Antibody variants against a UPF0033 domain-containing protein

The only tryptophan in the target, a UPF0033 domain-containing protein, lies on a strand in a site where strands meet a helix and charged side chains mingle with hydrophobic ones. The binder is an antibody Fv. All structures and outcomes here are computed predictions, with nothing measured.

Target sequence: MKADKKINIKGLVCPYTFVKAKLAVEDMEVGQVLEILLDYEEALRSIPKSMEDHGQKVLKVEKINDTDWILVIRKEKE

Starting design: VH: QVQLQESGPGLVKPSQTLSLTCSFSGFSLSNNYYQDGWIRQPSGKGLEWLAYIFLDVIIRYNPSLKSRLTISKDTSKNQVSLKITSVTAADTAVYFCARARNYYFVYWGQGTLVTVSS VL: DIQMTQSTSSLSASVGDRVTITCRASQRINNELAWYQQKPGKAVKLLIYYASSLQSGVPSRFSGSGSGTDYTLTISSLQQEDFATYFCQQDFSSHPTFGQGTKLEIK

Modelled complex:
Amino acid sequence: MKADKKINIKGLVCPYTFVKAKLAVEDMEVGQVLEILLDYEEALRSIPKSMEDHGQKVLKVEKINDTDWILVIRKEKE
Amino acid sequence: QVQLQESGPGLVKPSQTLSLTCSFSGFSLSNNYYQDGWIRQPSGKGLEWLAYIFLDVIIRYNPSLKSRLTISKDTSKNQVSLKITSVTAADTAVYFCARARNYYFVYWGQGTLVTVSS
Amino acid sequence: DIQMTQSTSSLSASVGDRVTITCRASQRINNELAWYQQKPGKAVKLLIYYASSLQSGVPSRFSGSGSGTDYTLTISSLQQEDFATYFCQQDFSSHPTFGQGTKLEIK
């Protein structure tokens, strides 16, 4: 699946992880795909939960090495 | 080897609550990038998705049944449970638990029959 | 919700035949579709995901195709063990829905 936008939030803490993810989605069109690179496992629950609560869809959560994760989200709602 | 096994009451009376448990072996629910949930099949009919839990915090229910469904997860017991309140004969079905990767159900239990009858 | 329609409920074929089973979505689903096999007394088995990707351990005689709203499952040379019911499922929305199933009967 090819992303329309990619952001890197490695090394960030709450609330900056959530804010950056939210702003990225707000800047996108419905149907577009956001890829998020992160390294904090707690954010894997908070960002997906917030996105789903605001009507977006979490497409994939993937661990890519010992510390890093990719989170893929499709914008479904303005 | 990954295995899922349903456990249920077999027979439930109308208006009561149906409780089902899915036991997982071969992997841990605590390290979970899967959707774990329930699908049912009335005799001679198709499959109907009921609910799933994803990432311990995202819960989705079939909209036509949402007010009657509760799904929960107990990671210490490696179990996912489903409750259906106020059952009727229409809830008679084989109930499957299943685990999906990226919303494709890769692992399925063998199913357990629940009959709703007086 | 997205409705999945398998217009053929039952289909008869002979061993060696090429068999095609169809599935139609009520809206475009961006190839987010899976195919499943159900045999009596056995666990349901995932065959195809993302419309055309073959699941590990599934024989290569199974293939999937389609786009938009129209999708197909093809068995290139039917075997006796392929007697089963086949379901499609969309995962484009957060609420998975299944087709009604197509029962494949071997003549």

Numbering is sequential along each chain, not by an antibody scheme. Binder residues are marked heavy-chain or light-chain, and each trial is made on, and compared with, the best design so far.

Q: What happens when heavy-chain Ile58 to Pro is combined with light-chain Phe92 to Thr?

A: The pair is predicted to impair binding severely. The CDR-H2 isoleucine rests against target Pro48, Lys49 and Glu52, while the CDR-L3 phenylalanine lies against target Arg74 and hydrogen-bonds through its backbone to Lys57 and Arg74. The mutant cannot be placed reliably, and neither mutation can be blamed alone.

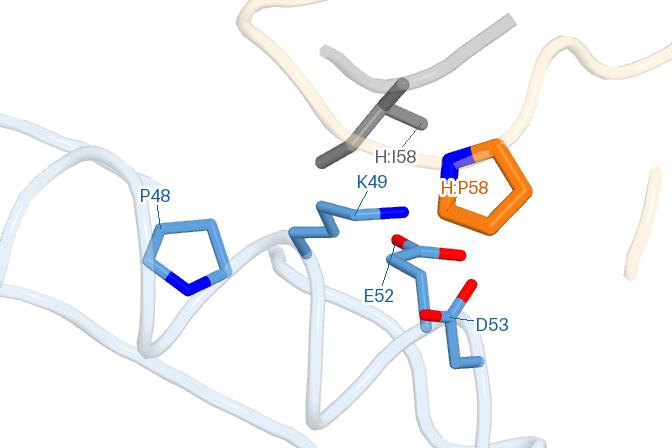
Heavy-chain Ile58 to Pro, with the old side chain gray, the new one orange, and target Pro48, Lys49, Glu52 and Asp53 blue. Only one of the repeated predictions is pictured each time, with dashes for its possible hydrogen bonds; only those that persist from model to model count as bonds in the text.

Q: What about heavy-chain Ile58 to Thr?

A: It underperforms badly in silico, leaving no trustworthy model of the complex. Threonine is branched like isoleucine but smaller and polar, which suggests that the target helix around Pro48 prefers a fuller hydrophobic partner.

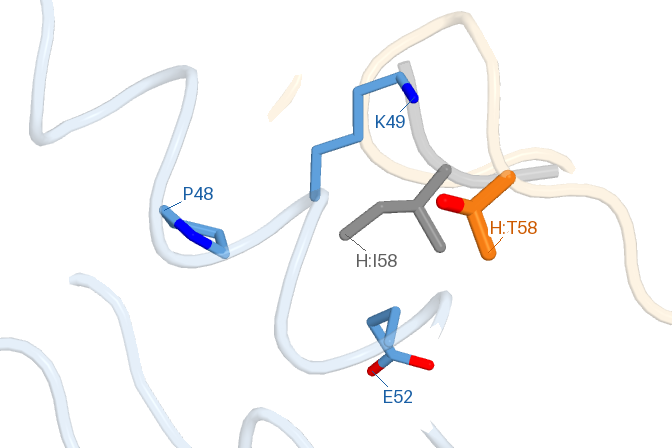
Heavy-chain Ile58 to Thr beside target Pro48, Lys49 and Glu52.

Q: How does heavy-chain Phe54 to Lys fare?

A: It is predicted to be highly deleterious. The CDR-H2 ring sits against target Val58, whereas the lysine's contacts are uncertain. Trading a flat, nonpolar surface for a flexible, charged one probably suits this hydrophobic spot poorly.

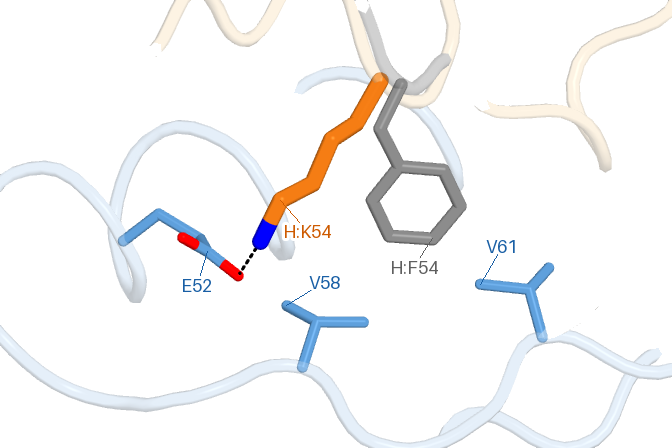
Heavy-chain Phe54 to Lys near target Glu52, Val58 and Val61.

Q: What follows from light-chain Phe92 to Val with light-chain Ser93 to Phe?

A: Together they are predicted to weaken binding. Both original CDR-L3 residues offer backbone hydrogen bonds to target Lys57, and the phenylalanine also engages target Arg74. Moving the bulk along the loop may disturb that arrangement, but no dependable structure shows how.

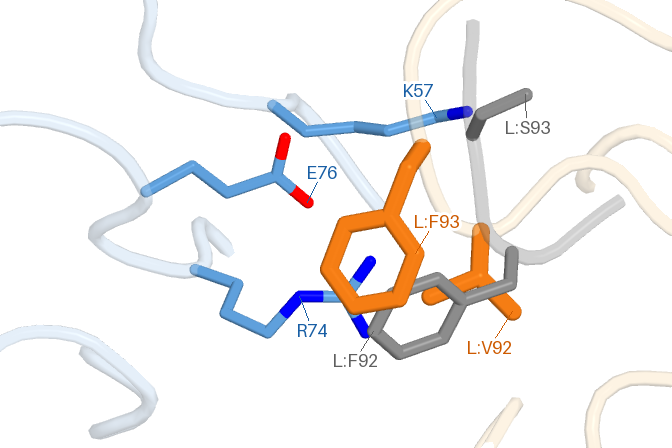
Light-chain Phe92 to Val and Ser93 to Phe, with target Lys57, Arg74 and Glu76.

Q: And light-chain Ser93 to Gly?

A: This is predicted to be harmful, and the new contacts are unresolved. Glycine could in principle keep the serine's backbone hydrogen bond to target Lys57, so the cost may come from a more flexible loop.

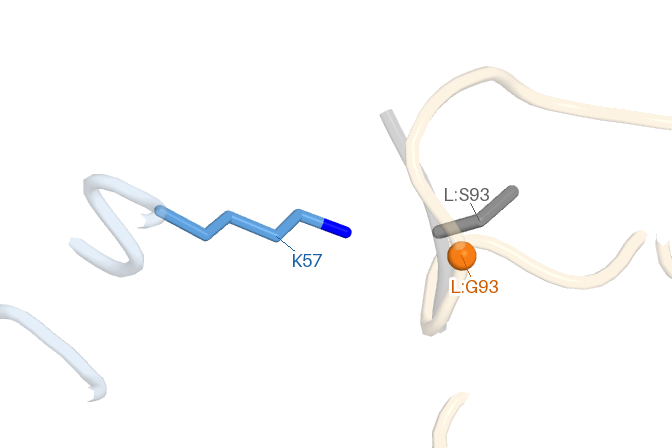
Light-chain Ser93 to Gly beside target Lys57.

Q: What does heavy-chain Tyr33 to Asp do?

A: It is predicted to weaken binding greatly. The CDR-H1 tyrosine leans on target Val61 and Trp69. No reliable placement emerges for the mutant, but aspartate plausibly gives up this packing while being too short to find other partners.

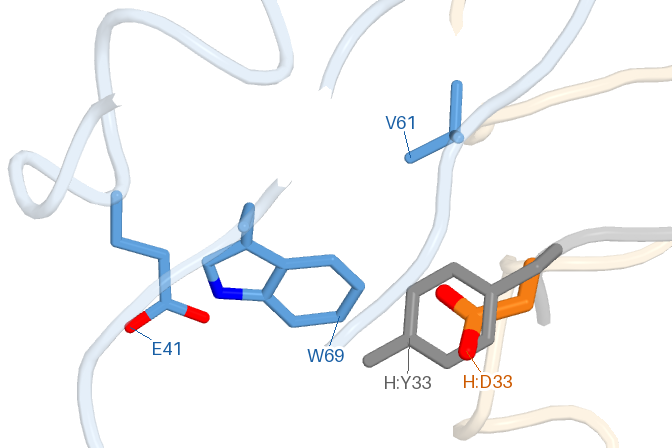
Heavy-chain Tyr33 to Asp near target Glu41, Val61 and Trp69.

Q: How does the design respond to light-chain Glu32 to Asp?

A: It underperforms in silico. The CDR-L1 glutamate forms salt bridges with target Lys57 and Arg74. Aspartate has the same charge on a shorter arm, so reach is the likely problem, although its modelled position is uncertain.

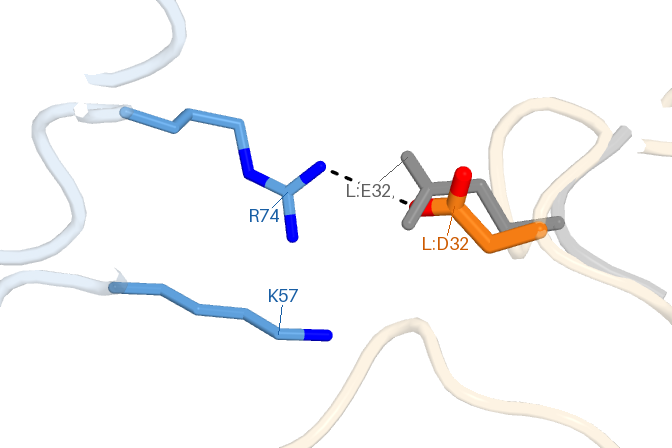
Light-chain Glu32 to Asp with target Lys57 and Arg74.

Q: What comes of light-chain Ser94 to Asp?

A: The mutation is predicted to impair binding, so the starting design remains the best so far. This CDR-L3 serine only grazes target Glu52 and Lys57. An added acid might be repelled by Glu52, but there is no credible mutant structure to confirm it.

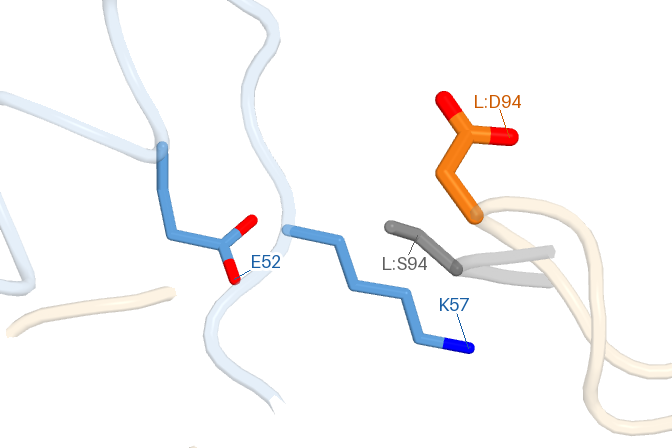
Light-chain Ser94 to Asp near target Glu52 and Lys57.

Q: What about heavy-chain Asn102 to Asp?

A: It is predicted to improve binding and is carried forward. The CDR-H3 asparagine hardly meets target Leu59 and Lys60, whereas the similarly sized aspartate forms a salt bridge with Lys60. That pairing apparently outweighs the loss of a bridge between heavy-chain Asp56 and target Arg45.

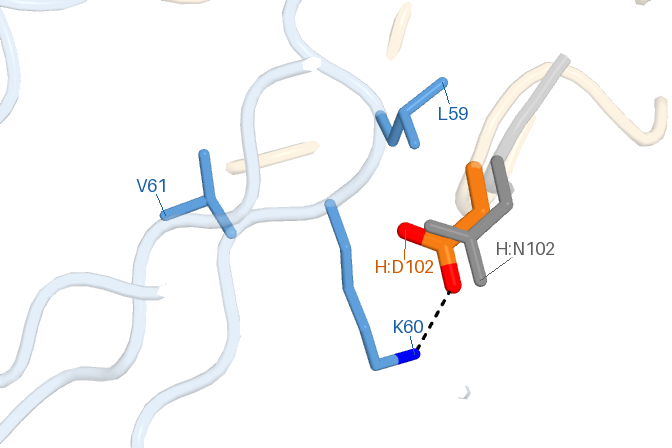
Heavy-chain Asn102 to Asp beside target Leu59, Lys60 and Val61.

Q: How does heavy-chain Tyr33 to Glu fare?

A: It outperforms the best design so far in silico and is kept. Beforehand, the tyrosine contacts target Leu44, Val61 and Trp69, hydrogen-bonding to the last. Glutamate instead lies along target Glu62 and hydrogen-bonds to the Lys63 backbone, while heavy-chain Asn32 settles against target Leu44 and Trp69 and hydrogen-bonds to Arg45. The ring seems dispensable when its replacement finds a new anchor and a neighbor takes over the packing.

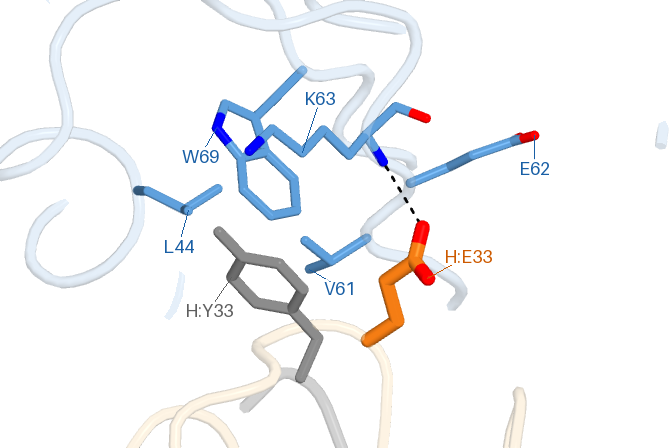
Heavy-chain Tyr33 to Glu among target Leu44, Val61, Glu62, Lys63 and Trp69.

Q: What is the effect of heavy-chain Phe54 to Arg?

A: It is predicted to be deleterious. Packing against target Val58 and Val61 gives way to a hydrogen bond with the Val58 backbone. Among other shifts, target Lys57 gains a salt bridge with light-chain Glu32 but loses its bond to light-chain Ser93. As with lysine, a charged side chain appears a poor substitute for the ring.

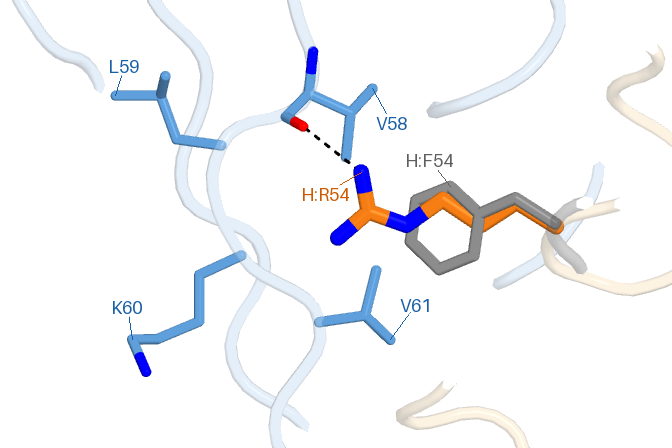
Heavy-chain Phe54 to Arg with target Val58, Leu59, Lys60 and Val61.

Q: What happens with heavy-chain Arg60 to His plus light-chain Asp91 to Ser?

A: The pair is predicted to strengthen binding greatly, and both are carried forward. In CDR-H2, a salt bridge to target Glu52 becomes a hydrogen bond. In CDR-L3, serine keeps the aspartate's backbone hydrogen bond to target Lys57. These contacts do not explain so large a gain, and neither mutation can take the credit alone.

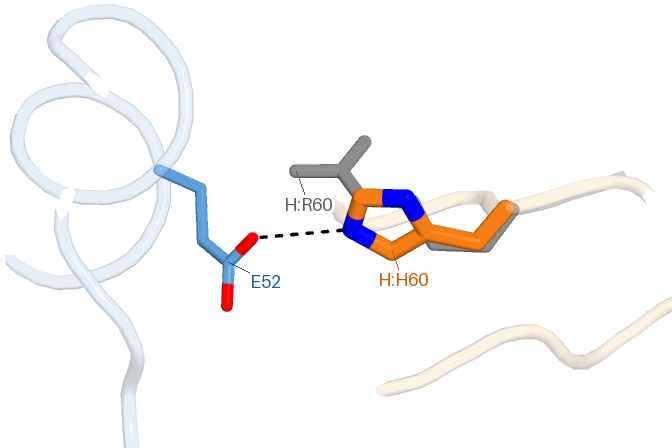
Heavy-chain Arg60 to His beside target Glu52.

Q: What does the reversal, heavy-chain Asp102 to Asn, do?

A: It is predicted to be very harmful. The packing and salt bridge with target Lys60 dwindle to a glancing touch on Leu59 and Lys60. Heavy-chain Asn32 also loses target Leu44, and heavy-chain Tyr103 its packing on target Val58. Since the two side chains are nearly the same size, the negative charge is probably what matters.

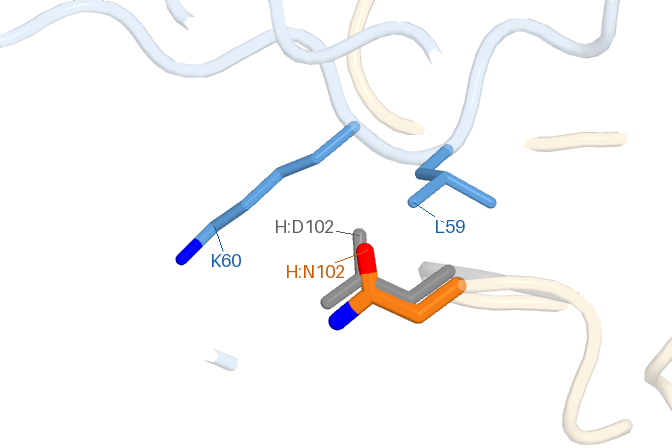
Heavy-chain Asp102 to Asn near target Leu59 and Lys60.

Q: And heavy-chain Glu33 to Asp?

A: This variant underperforms by a wide margin in silico. Glutamate reaches target Glu62 and the Lys63 backbone, but aspartate merely brushes Val61. Heavy-chain Asn32 comes away from target Leu44 and Trp69, and heavy-chain Phe54 from target Val61. Both aspartate trials at this position suggest that charge is of little use without length.

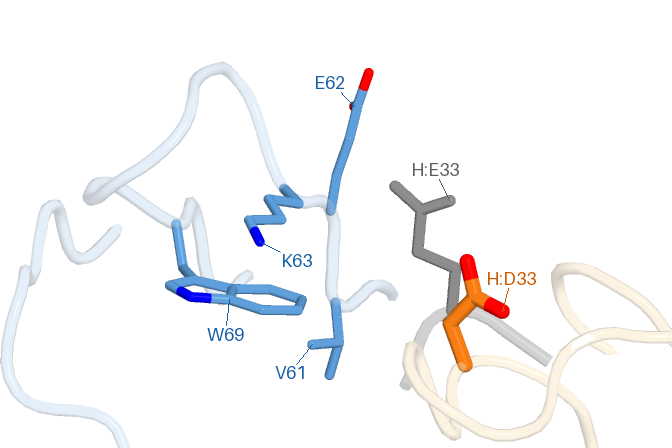
Heavy-chain Glu33 to Asp with target Val61, Glu62, Lys63 and Trp69.

Q: What comes of heavy-chain Tyr103 to Phe?

A: Removing the hydroxyl is predicted to weaken binding. The CDR-H3 ring still rests on target Lys57 and Leu59, but loses its packing and hydrogen bond at Val58. Heavy-chain Ile58 picks up contact with that valine, while heavy-chain Asn32 and Phe54 lose packing. The bond to the target backbone likely helps seat the loop.

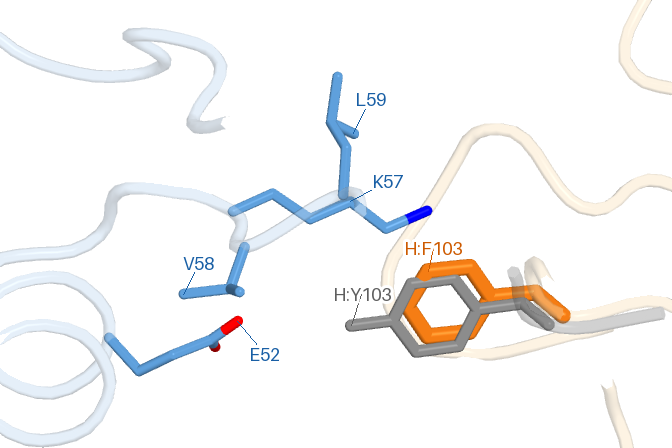
Heavy-chain Tyr103 to Phe near target Glu52, Lys57, Val58 and Leu59.

Q: How do heavy-chain Asn32 to Leu and heavy-chain His60 to Lys fare together?

A: They are predicted to be neutral and are not kept. Leucine retains contact with target Trp69 but loses Leu44 and the hydrogen bond to Arg45. Lysine turns the hydrogen bond with target Glu52 into a salt bridge. The effects may cancel, or both may be small.

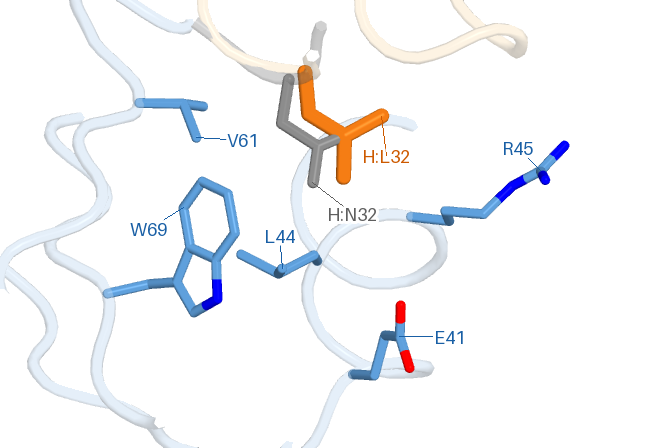
Heavy-chain Asn32 to Leu among target Glu41, Leu44, Arg45, Val61 and Trp69.

Q: What about light-chain Phe92 to Arg?

A: It is predicted to be harmless, with no clear gain, so phenylalanine stays. Arginine preserves the backbone hydrogen bonds to target Lys57 and Arg74 and the packing against Arg74. It adds a salt bridge to target Glu76, perhaps offset by bringing its positive charge close to Arg74.

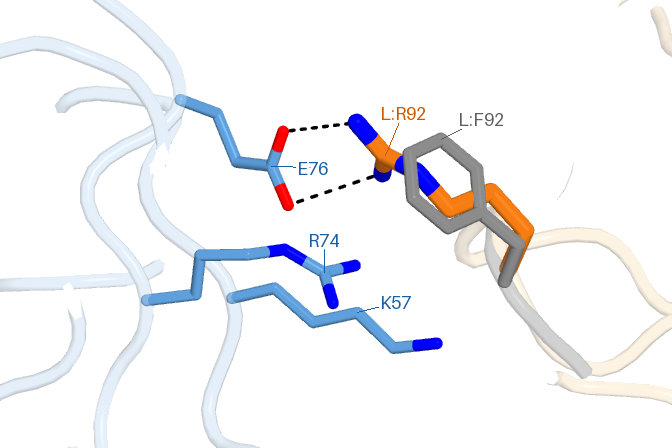
Light-chain Phe92 to Arg with target Lys57, Arg74 and Glu76.

Q: What is the effect of heavy-chain Tyr103 to Trp?

A: The larger ring is predicted to impair binding. It keeps the packing on target Lys57 and Leu59 and the hydrogen bond to the Val58 backbone, and adds one to the Leu59 backbone, but no longer packs against Val58. Tyrosine's fit may matter more than the added bond, though the contacts do not settle this.

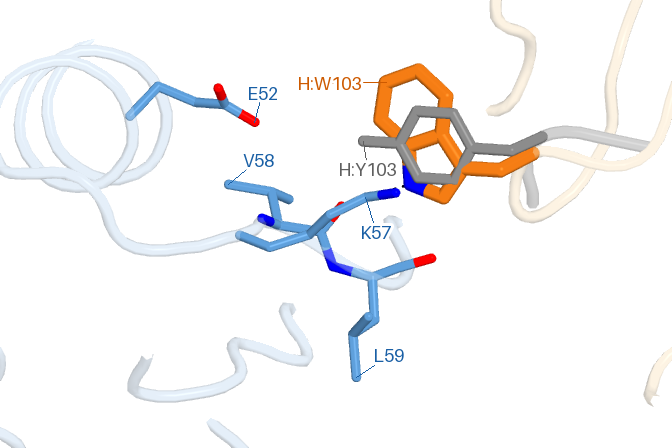
Heavy-chain Tyr103 to Trp beside target Glu52, Lys57, Val58 and Leu59.

The best design overall carries heavy-chain Tyr33 to Glu, Arg60 to His and Asn102 to Asp, with light-chain Asp91 to Ser. It far outperforms the start in silico, and its interface is predicted with confidence.

Final design: VH: QVQLQESGPGLVKPSQTLSLTCSFSGFSLSNNEYQDGWIRQPSGKGLEWLAYIFLDVIIHYNPSLKSRLTISKDTSKNQVSLKITSVTAADTAVYFCARARDYYFVYWGQGTLVTVSS VL: DIQMTQSTSSLSASVGDRVTITCRASQRINNELAWYQQKPGKAVKLLIYYASSLQSGVPSRFSGSGSGTDYTLTISSLQQEDFATYFCQQSFSSHPTFGQGTKLEIK

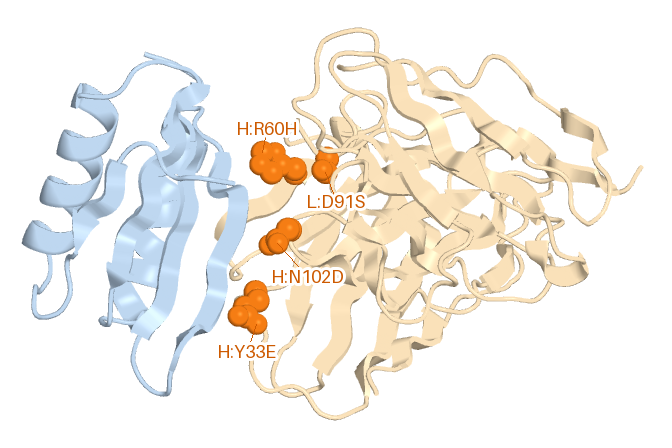
The final complex, with the target pale blue, the binder pale orange and side chains that differ from the start as orange spheres.

Along the target's strands, the predictions favor well-placed acids: heavy-chain Asp102 opposite target Lys60, heavy-chain Glu33 reaching the backbone of target Lys63, and light-chain Glu32 beside target Arg74. They favor hydrophobic packing from heavy-chain Phe54 on target Val58 and Val61, and from heavy-chain Ile58 on the target helix at Pro48. Heavy-chain Tyr103 supplies both a ring of suitable size and a hydroxyl for the target backbone.

Light-chain residues 91 to 93 hold target Lys57 through their backbone, with serine preferred at 93 and either phenylalanine or arginine accepted at 92. Heavy-chain His60, facing target Glu52, and light-chain Ser91 are favored as a pair. The predictions argue against shortening either glutamate to aspartate, removing the charge at heavy-chain 102, putting polar or charged residues at heavy-chain 54 or 58, changing the ring at heavy-chain 103, and introducing glycine at light-chain 93 or aspartate at light-chain 94.